Minibinder design review for a COQ9 C-terminal domain protein

The target is a COQ9 C-terminal domain-containing protein from Rhodospirillales.

Target sequence: MSVAATDGQPPEIVESLFPSGVPGAMEAWCDLADREMAEAADLSGLRTPQRVRTLIATRLRLARPDKEAVRLALARQALPWNARLAARTLARTVSAIWEAAGDRSDDLSWYTRRATLAGLYGSVLAYWMGDPSEDDAATLAFLDRQLARLARMQKPGKVA

Starting binder sequence: SDKLEKLFEKAIQFFFILLLLLRNLGKNGDTREEFIDKFFYDFIEFILKVDDDGGDNFDELFEDFESKLLKVYYKNIKKNRR

Predicted complex (target, then binder):
């Protein structure tokens, strides 16, 4: 086993470098999580709403063992002096979800699709942080309700 | 297109505003869920209106969304008071 390839030897040094407010460590963690999400999700045969659902569900499942650390990190990023970095890391995650889902043209522009996904993913994360259910069951039910709502809101011509 | 790019930036900023507002609400799960549900609906409605309008009335639509969000927030704070 190669110790040099797998870790920082002192655990406090790793925590000191990453969780104590070093912006690059938070970005690296989010970037790794984005890549693991894209690799772990099986999107074959799915249409775009179900690809988005599967990607979000996969990201939550992979983060579940670390949920308390994620909650604390997000609470620290909500402070005003960290807000710009936190916005950039969220934007990267939203872009990674959409790229993995495929940019399938509908009647919405590229920027509007990303803003919509940011709203969806942000709402799901906010729900998830308070969700005590096993296997994220309540959060995934919430996600399914919001995807159905999005489909109705975007159908349109309804009143035009 | 500059207005629509601004829309994406606002979506990201409002995620973090949502997190701040949720910390100020109590730990009542029903109140928290109701606020997140209303926030999501109102935010997506705003995004879709901006897209449908091509961004021409962005500032007016943003102010309307913000007013709705603050009303829901203050209603939920009052529910948490005894």
């Amino acid at each position: 086993m190669s110790v040099a390839a797998t870790d920082g030897q002192p655990p406090e040094i790793v925590e000191s470098l990453f969780p104590s407010g070093v912006p690059g460590a938070m970005e690296a963690w989010c970037d790794l999580a984005d890549r693991e999400m894209a690799e772990a999700a099986d999107l074959s045969g799915l249409r775009t709403p179900q690809r988005v659902r599967t990607l979000i569900a996969t990201r939550l499942r992979l983060a579940r063992p670390d949920k308390e650390a994620v909650r604390l990190a997000l609470a620290r990023q909500a402070l005003p002096w960290n807000a710009r970095l936190a916005a950039r890391t969220l934007a990267r995650t939203v872009s990674a979800i959409w790229e993995a889902a495929g940019d399938r043209s509908d009647d919405l522009s590229w920027y509007t699709r990303r803003a919509t996904l940011a709203g969806l993913y942000g709402s799901v994360l906010a729900y998830w942080m308070g969700d005590p259910s096993e296997d994220d069951a309540a959060t995934l039910a919430f996600l399914d309700r919001q995807l159905a709502r999005l489909a109705r809101m975007q159908k349109p011509g309804k009143v035009a | 297109s500059d207005k629509l790019e601004k829309l994406f930036e606002k979506a990201i900023q409002f995620f973090f505003i949502l997190l701040l507002l949720l910390r100020n609400l109590g730990k009542n799960g029903d109140t928290r869920e109701e606020f997140i549900d209303k926030f999501f609906y109102d935010f997506i409605e705003f995004i879709l209106k901006v897209d449908d309008d091509g961004g021409d009335n962005f500032d007016e639509l943003f102010e309307d969304f913000e007013s709705k969000l603050l009303k829901v927030y203050y209603k939920n704070i009052k529910k948490n008071r005894r």

Every structure and every statement about binding here comes from computation, with no experimental measurement behind it.

The first mutant, with the starting design as its parent, is F16->Y. In the binder's first helix, F16 rests against the target's Q77 and A86. The prediction is essentially unchanged, and the parent stays. The tyrosine, which adds a hydroxyl to the same ring, makes no consistent contact with the target, so this ring's packing probably contributes little in the current pose.

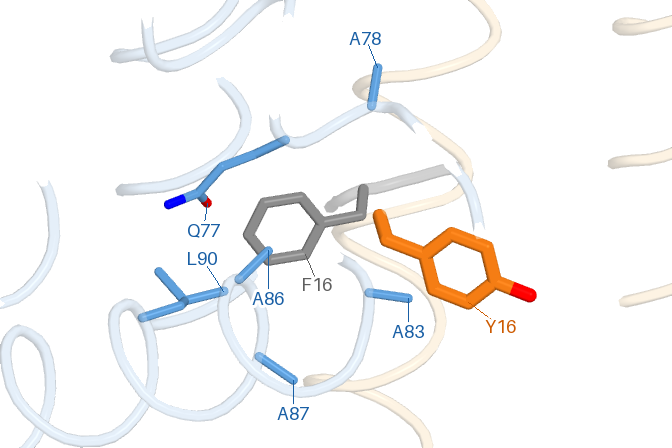
F16->Y near the target's Q77, A83 and A86, with the old side chain in gray, the new one in orange and target residues in blue. Each close-up shows one of several predicted models, with close polar atoms joined by dashes; the description keeps to bonds found in a majority of the models.

F15->L/L22->M changes two more residues of the first helix. F15 lies against the target's L90, G122 and L125, and L22 against its A126. This mutant is less likely to bind, by the model, and is dropped. L15 reaches only the target's A118, while M22 finds no stable partner. A glycine leaves room on a helix surface that a large ring can fill, so leucine may be too small here, though the loss could also come from position 22.

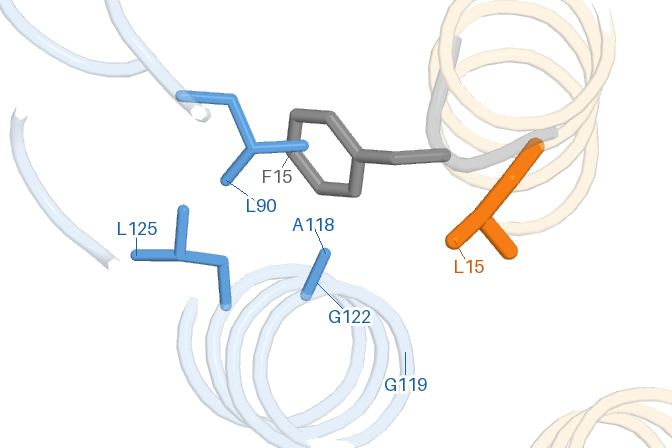
F15->L with the target's L90, A118, G122 and L125.

In L4->M/L19->K, the binder's L4 starts out against the target's Y111, and L19 against its L74. The result is a large predicted loss, and the parent is kept. The model cannot place the binder with confidence, leaving no new contacts to interpret. Lysine is the likelier culprit, since it brings a charge to a contact between two leucines whereas methionine stays nonpolar, but neither replacement is tested alone.

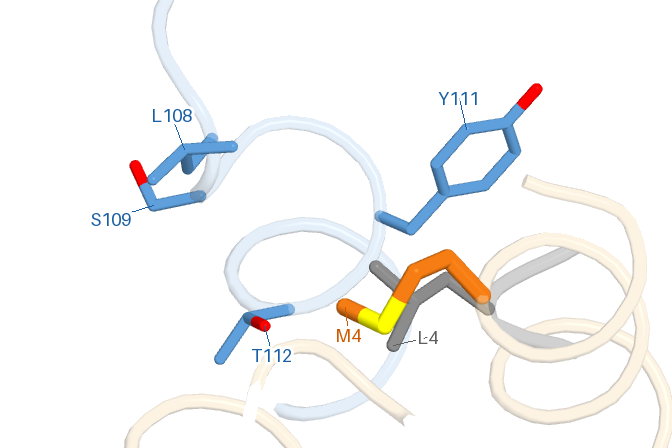
L4->M with the target's L108, S109, Y111 and T112.

S1->L/F16->E alters the binder's N-terminal serine, which only grazes the target's Y111, and the phenylalanine beside the target's Q77 and A86. It comes out behind in the prediction and is set aside. L1 gains no lasting contact, and E16 lies against the target's A78. Since tyrosine is tolerated at 16 without steady packing, any cost there may come from placing a charge near an alanine-rich surface. The terminal leucine could also contribute.

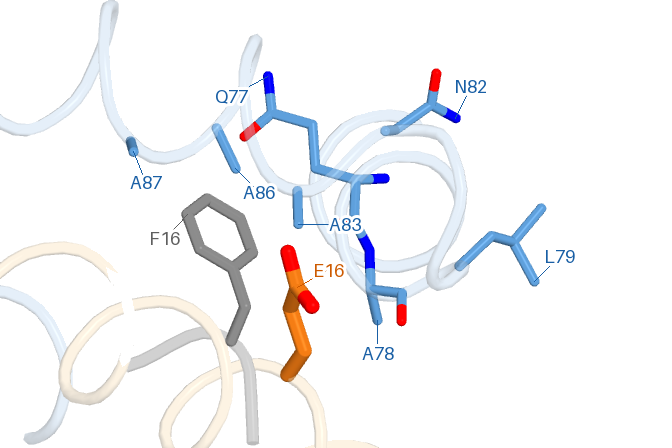
F16->E with the target's Q77, A78, A83 and A86.

N24->L replaces an asparagine in the binder's first helix that has no regular contact with the target. The mutant is predicted to destabilize the complex, so the parent remains. L24 makes no steady contact either, and the only addition is distant, between the binder's L4 and the target's L108. The contacts do not explain this result.

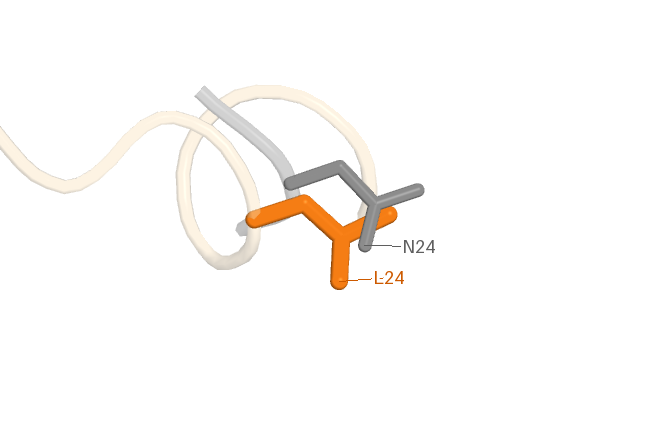
N24->L, with no target residue close enough to be drawn.

F8->Q/E33->D involves both of the binder's interface helices. F8, in the first, covers the target's A91, V94 and R114, while E33, in the second, packs and hydrogen bonds with the target's Y127. The pair gives a predicted loss and is not kept. D33 preserves both interactions, but Q8 only brushes the target's A91. Suspicion therefore falls on position 8, where a polar amide is probably a poor match for a largely nonpolar patch.

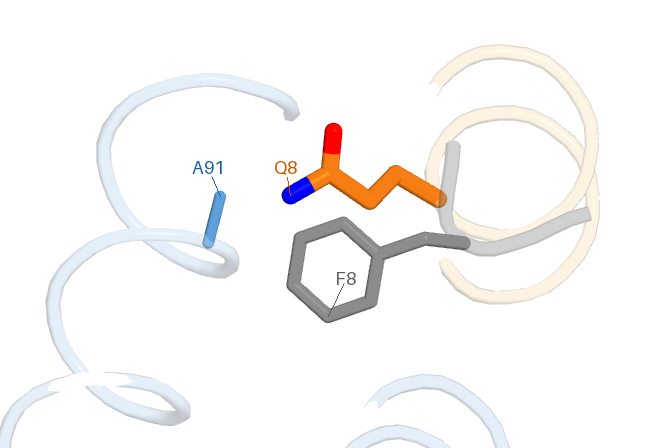
F8->Q beside the target's A91, with the old binder superimposed on the new pose.

E33->A removes the binder carboxylate that hydrogen bonds to the target's Y127. The mutant comes out about level in the prediction, and the parent is retained. A33 still sits against Y127, and the binder's F16 picks up the target's A83. The hydrogen bond appears dispensable, perhaps because water can satisfy these polar groups about as well as they satisfy each other.

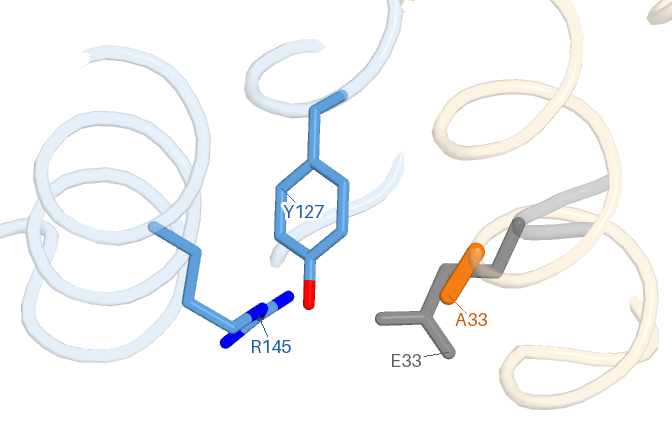
E33->A with the target's Y127 and R145.

D51->Y acts on the binder's second helix, where D51 lies against the target's T112 and forms a hydrogen bond with it. By the model, this mutant is far less likely to bind, and it is discarded. No reliable pose emerges. A plausible reading is that the bulky ring cannot reproduce the close polar contact made by the short aspartate.

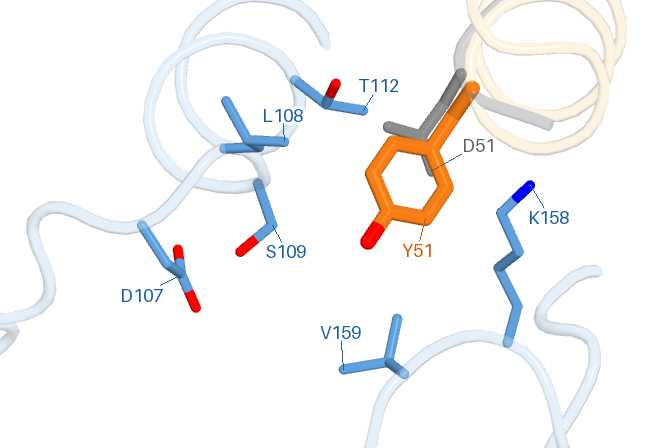
D51->Y with the target's D107, L108, S109 and T112.

D51->V puts a small, branched, nonpolar side chain at the same contact with the target's T112. It too is a large predicted loss, leaving the parent in place. The binder's position is again uncertain. Because valine fares as badly as tyrosine, bulk alone is an unlikely explanation, and the position seems to need a short side chain that can hydrogen bond.

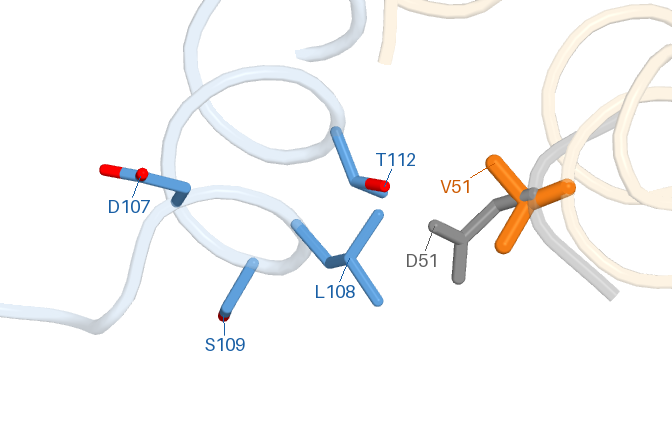
D51->V with the target's D107, L108, S109 and T112.

F8->L/I47->V trims two nonpolar binder residues, F8 against the target's A91, V94 and R114, and I47 against its A115. This mutant comes out ahead in the prediction and becomes the parent. L8 lightly touches the target's A91, R114, A115 and A118, while V47 keeps A115 and adds T112. Smaller side chains may let the two helices settle more comfortably around the target's A115 without adding polarity. The credit cannot be divided between the replacements.

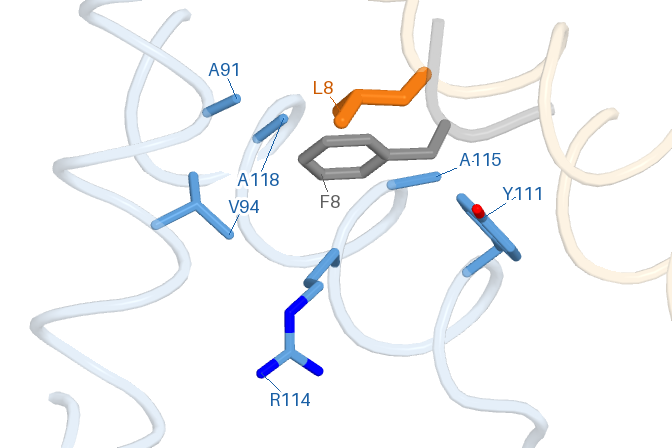
F8->L with the target's A91, V94, R114, A115 and A118.

F40->L/D51->S changes two residues of the binder's second helix. F40 spans the target's G119, L120, S123, Q146 and R149, and D51 is hydrogen bonded to its T112. The mutant is predicted to destabilize the complex and is not carried forward. L40 keeps most of the ring's partners but loses R149, while S51 retains both the packing and the hydrogen bond at T112. Serine's behavior fits the case for a short polar residue at 51. The loss may reflect leucine filling less space at 40, although the missing charge at 51 could matter too.

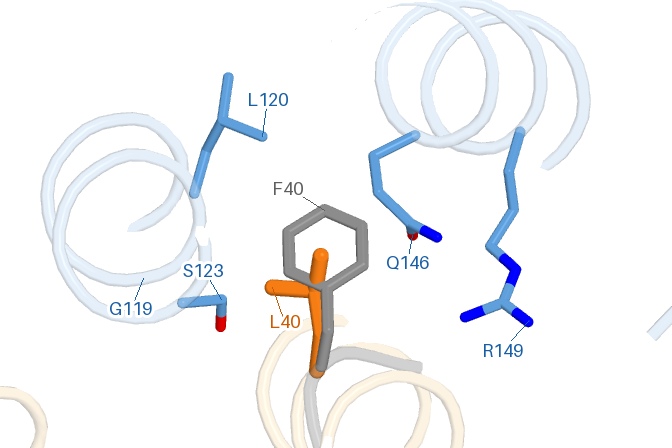
F40->L with the target's G119, L120, S123, Q146 and R149.

L4->A/E5->F concerns the start of the first helix. In the current parent, L4 just reaches the target's Y111, while E5 packs against that ring and hydrogen bonds to it. The mutant falls behind in the prediction, so the parent stands. A4 packs against Y111, but F5 hardly meets it and cannot form the hydrogen bond. Farther away, the binder's F16 loses the target's A78 and F40 loses its R149. The new ring seems to offer little in exchange, and the distant losses suggest a subtle change in how the binder sits.

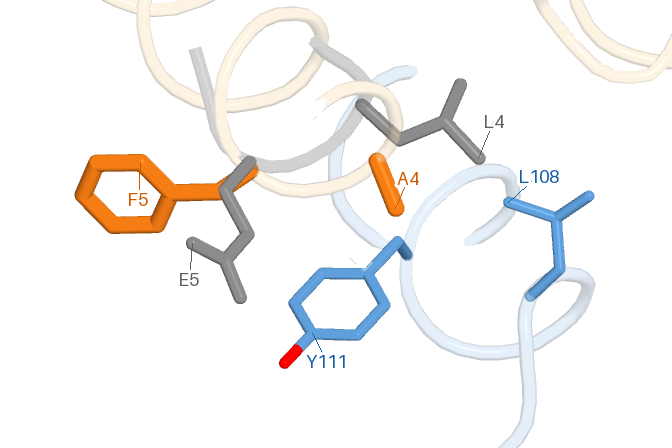
L4->A/E5->F with the target's L108 and Y111.

L8->R replaces the binder leucine that loosely contacts the target's A91, R114, A115 and A118. It comes out far behind in the prediction and is dropped. R8 retains only a glancing contact with A91. A positive charge among alanines and near the target's R114 is probably costly. This agrees with the glutamine mutant in suggesting that position 8 should stay nonpolar.

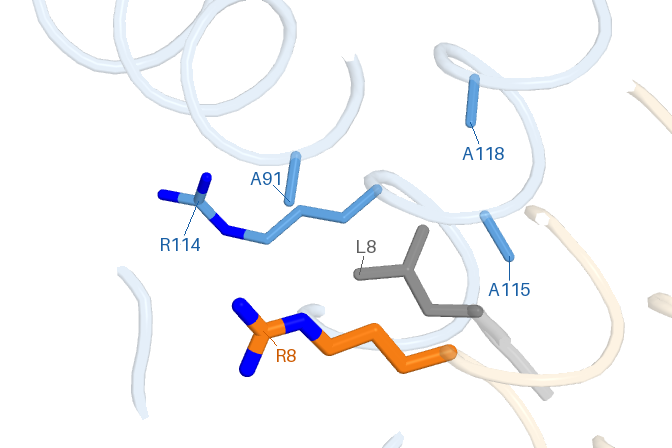
L8->R with the target's A91, R114, A115 and A118.

D37->L/V47->I changes one polar and one nonpolar contact on the second helix. D37 forms a salt bridge and a backbone hydrogen bond with the target's R149, plus a hydrogen bond with its Q146, while V47 lies against the target's T112 and A115. The predicted loss is large, and the parent is unchanged. L37 trades all of those polar interactions for packing against the target's F142, and the binder's L20 loses the target's A78. I47 keeps both of valine's partners and restores the starting residue, so the broken polar network at 37 is the more likely cause.

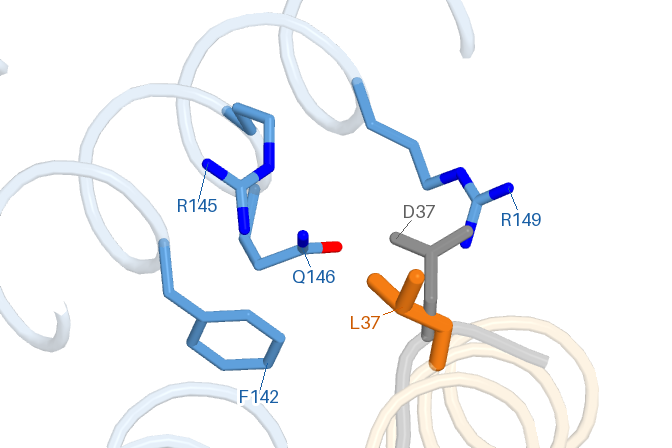
D37->L with the target's F142, R145, Q146 and R149.

R23->V replaces an arginine late in the binder's first helix that makes only marginal contact with the target's A75. The mutant is far more likely to bind, by the model, and takes over as the parent. V23 packs against the target's A126, and the pose shifts. The binder's L8 gains the target's Y111, and I12 moves from the target's L90 to its A115 and A118. The binder's F15 loses the target's G122, and F16 loses its Q77. This single replacement accounts for the gain, probably because a compact nonpolar residue lets the helix settle where a long charged one could not.

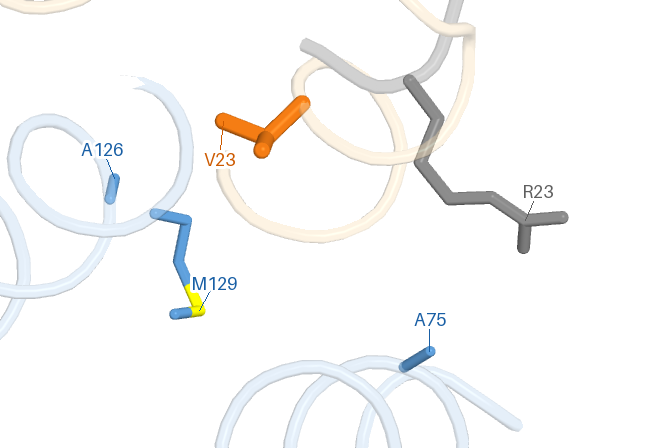
R23->V with the target's A75, A126 and M129.

E5->P/I17->Q/N24->L makes three replacements along the first helix. In the shifted pose, E5 skims the target's Y111 and R114, I17 rests on its A78, and N24 on its A75. Together they are predicted to stabilize the complex, and the mutant becomes the parent. P5 packs against Y111, Q17 hydrogen bonds to the backbone of A78 while contacting A78 and A83, and L24 only brushes A75 and A78. The binder's F16 also gains the target's A86, and L20 its Q77. Proline is often tolerated near the start of a helix, and glutamine can satisfy an exposed backbone group, so either could help, but none of the three is isolated here. N24->L is unfavorable alone in the starting design, so it may suit the new pose or simply be offset by the other two.

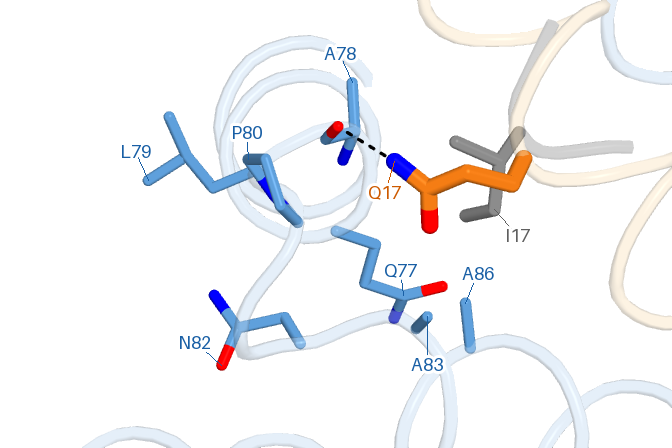
I17->Q with the target's Q77, A78, P80 and A83.

This mutant is the best design overall, carrying E5->P/F8->L/I17->Q/R23->V/N24->L/I47->V. It comes out far ahead of the starting design in the prediction, and its interface is modelled with confidence.

Final binder sequence: SDKLPKLLEKAIQFFFQLLLLLVLLGKNGDTREEFIDKFFYDFIEFVLKVDDDGGDNFDELFEDFESKLLKVYYKNIKKNRR

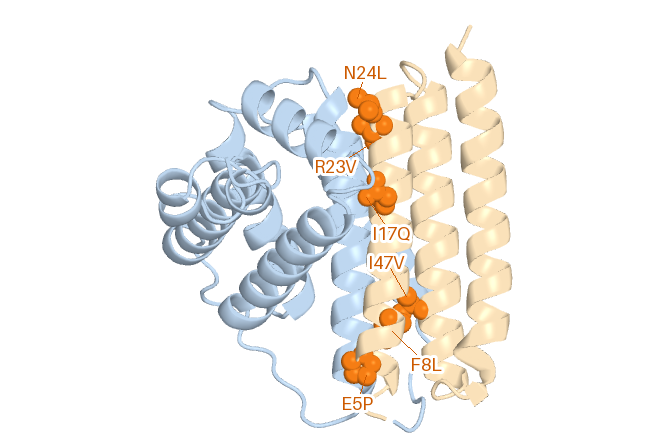
The final complex, with the target in pale blue, the binder in pale orange and side chains that differ from the start as orange spheres.

The predictions favor two binder helices that lay nonpolar side chains over the target's alanine- and glycine-rich surface from A115 to A126. On the first helix, they favor a compact nonpolar residue at 23, facing the target's A126 and M129, and a nonpolar one at 8, near its Y111. The binder's I12, F15, F16 and L19 fill the stretch between them. On the second helix, F40 sits across the target's G119, L120, S123, Q146, R149 and L150, supported by the binder's I36, Y41, F43, I44, V47 and L48. Several of these supporting residues are untested, and the case for rings at 15 and 40 rests on double replacements.

The predictions also favor keeping two polar anchors, the binder's D37 against the target's Q146 and R149, and a short hydrogen-bonding residue at 51, preferably aspartate, against its T112. The binder's Q17 adds a backbone hydrogen bond of unknown individual value, while position 33 tolerates alanine in the starting pose. The choices to avoid, by the model, are arginine at 8 or 23 and tyrosine or valine at 51. With less certainty, the same goes for glutamine at 8, a charge at 16 or 19, and leucine in place of the carboxylate at 37.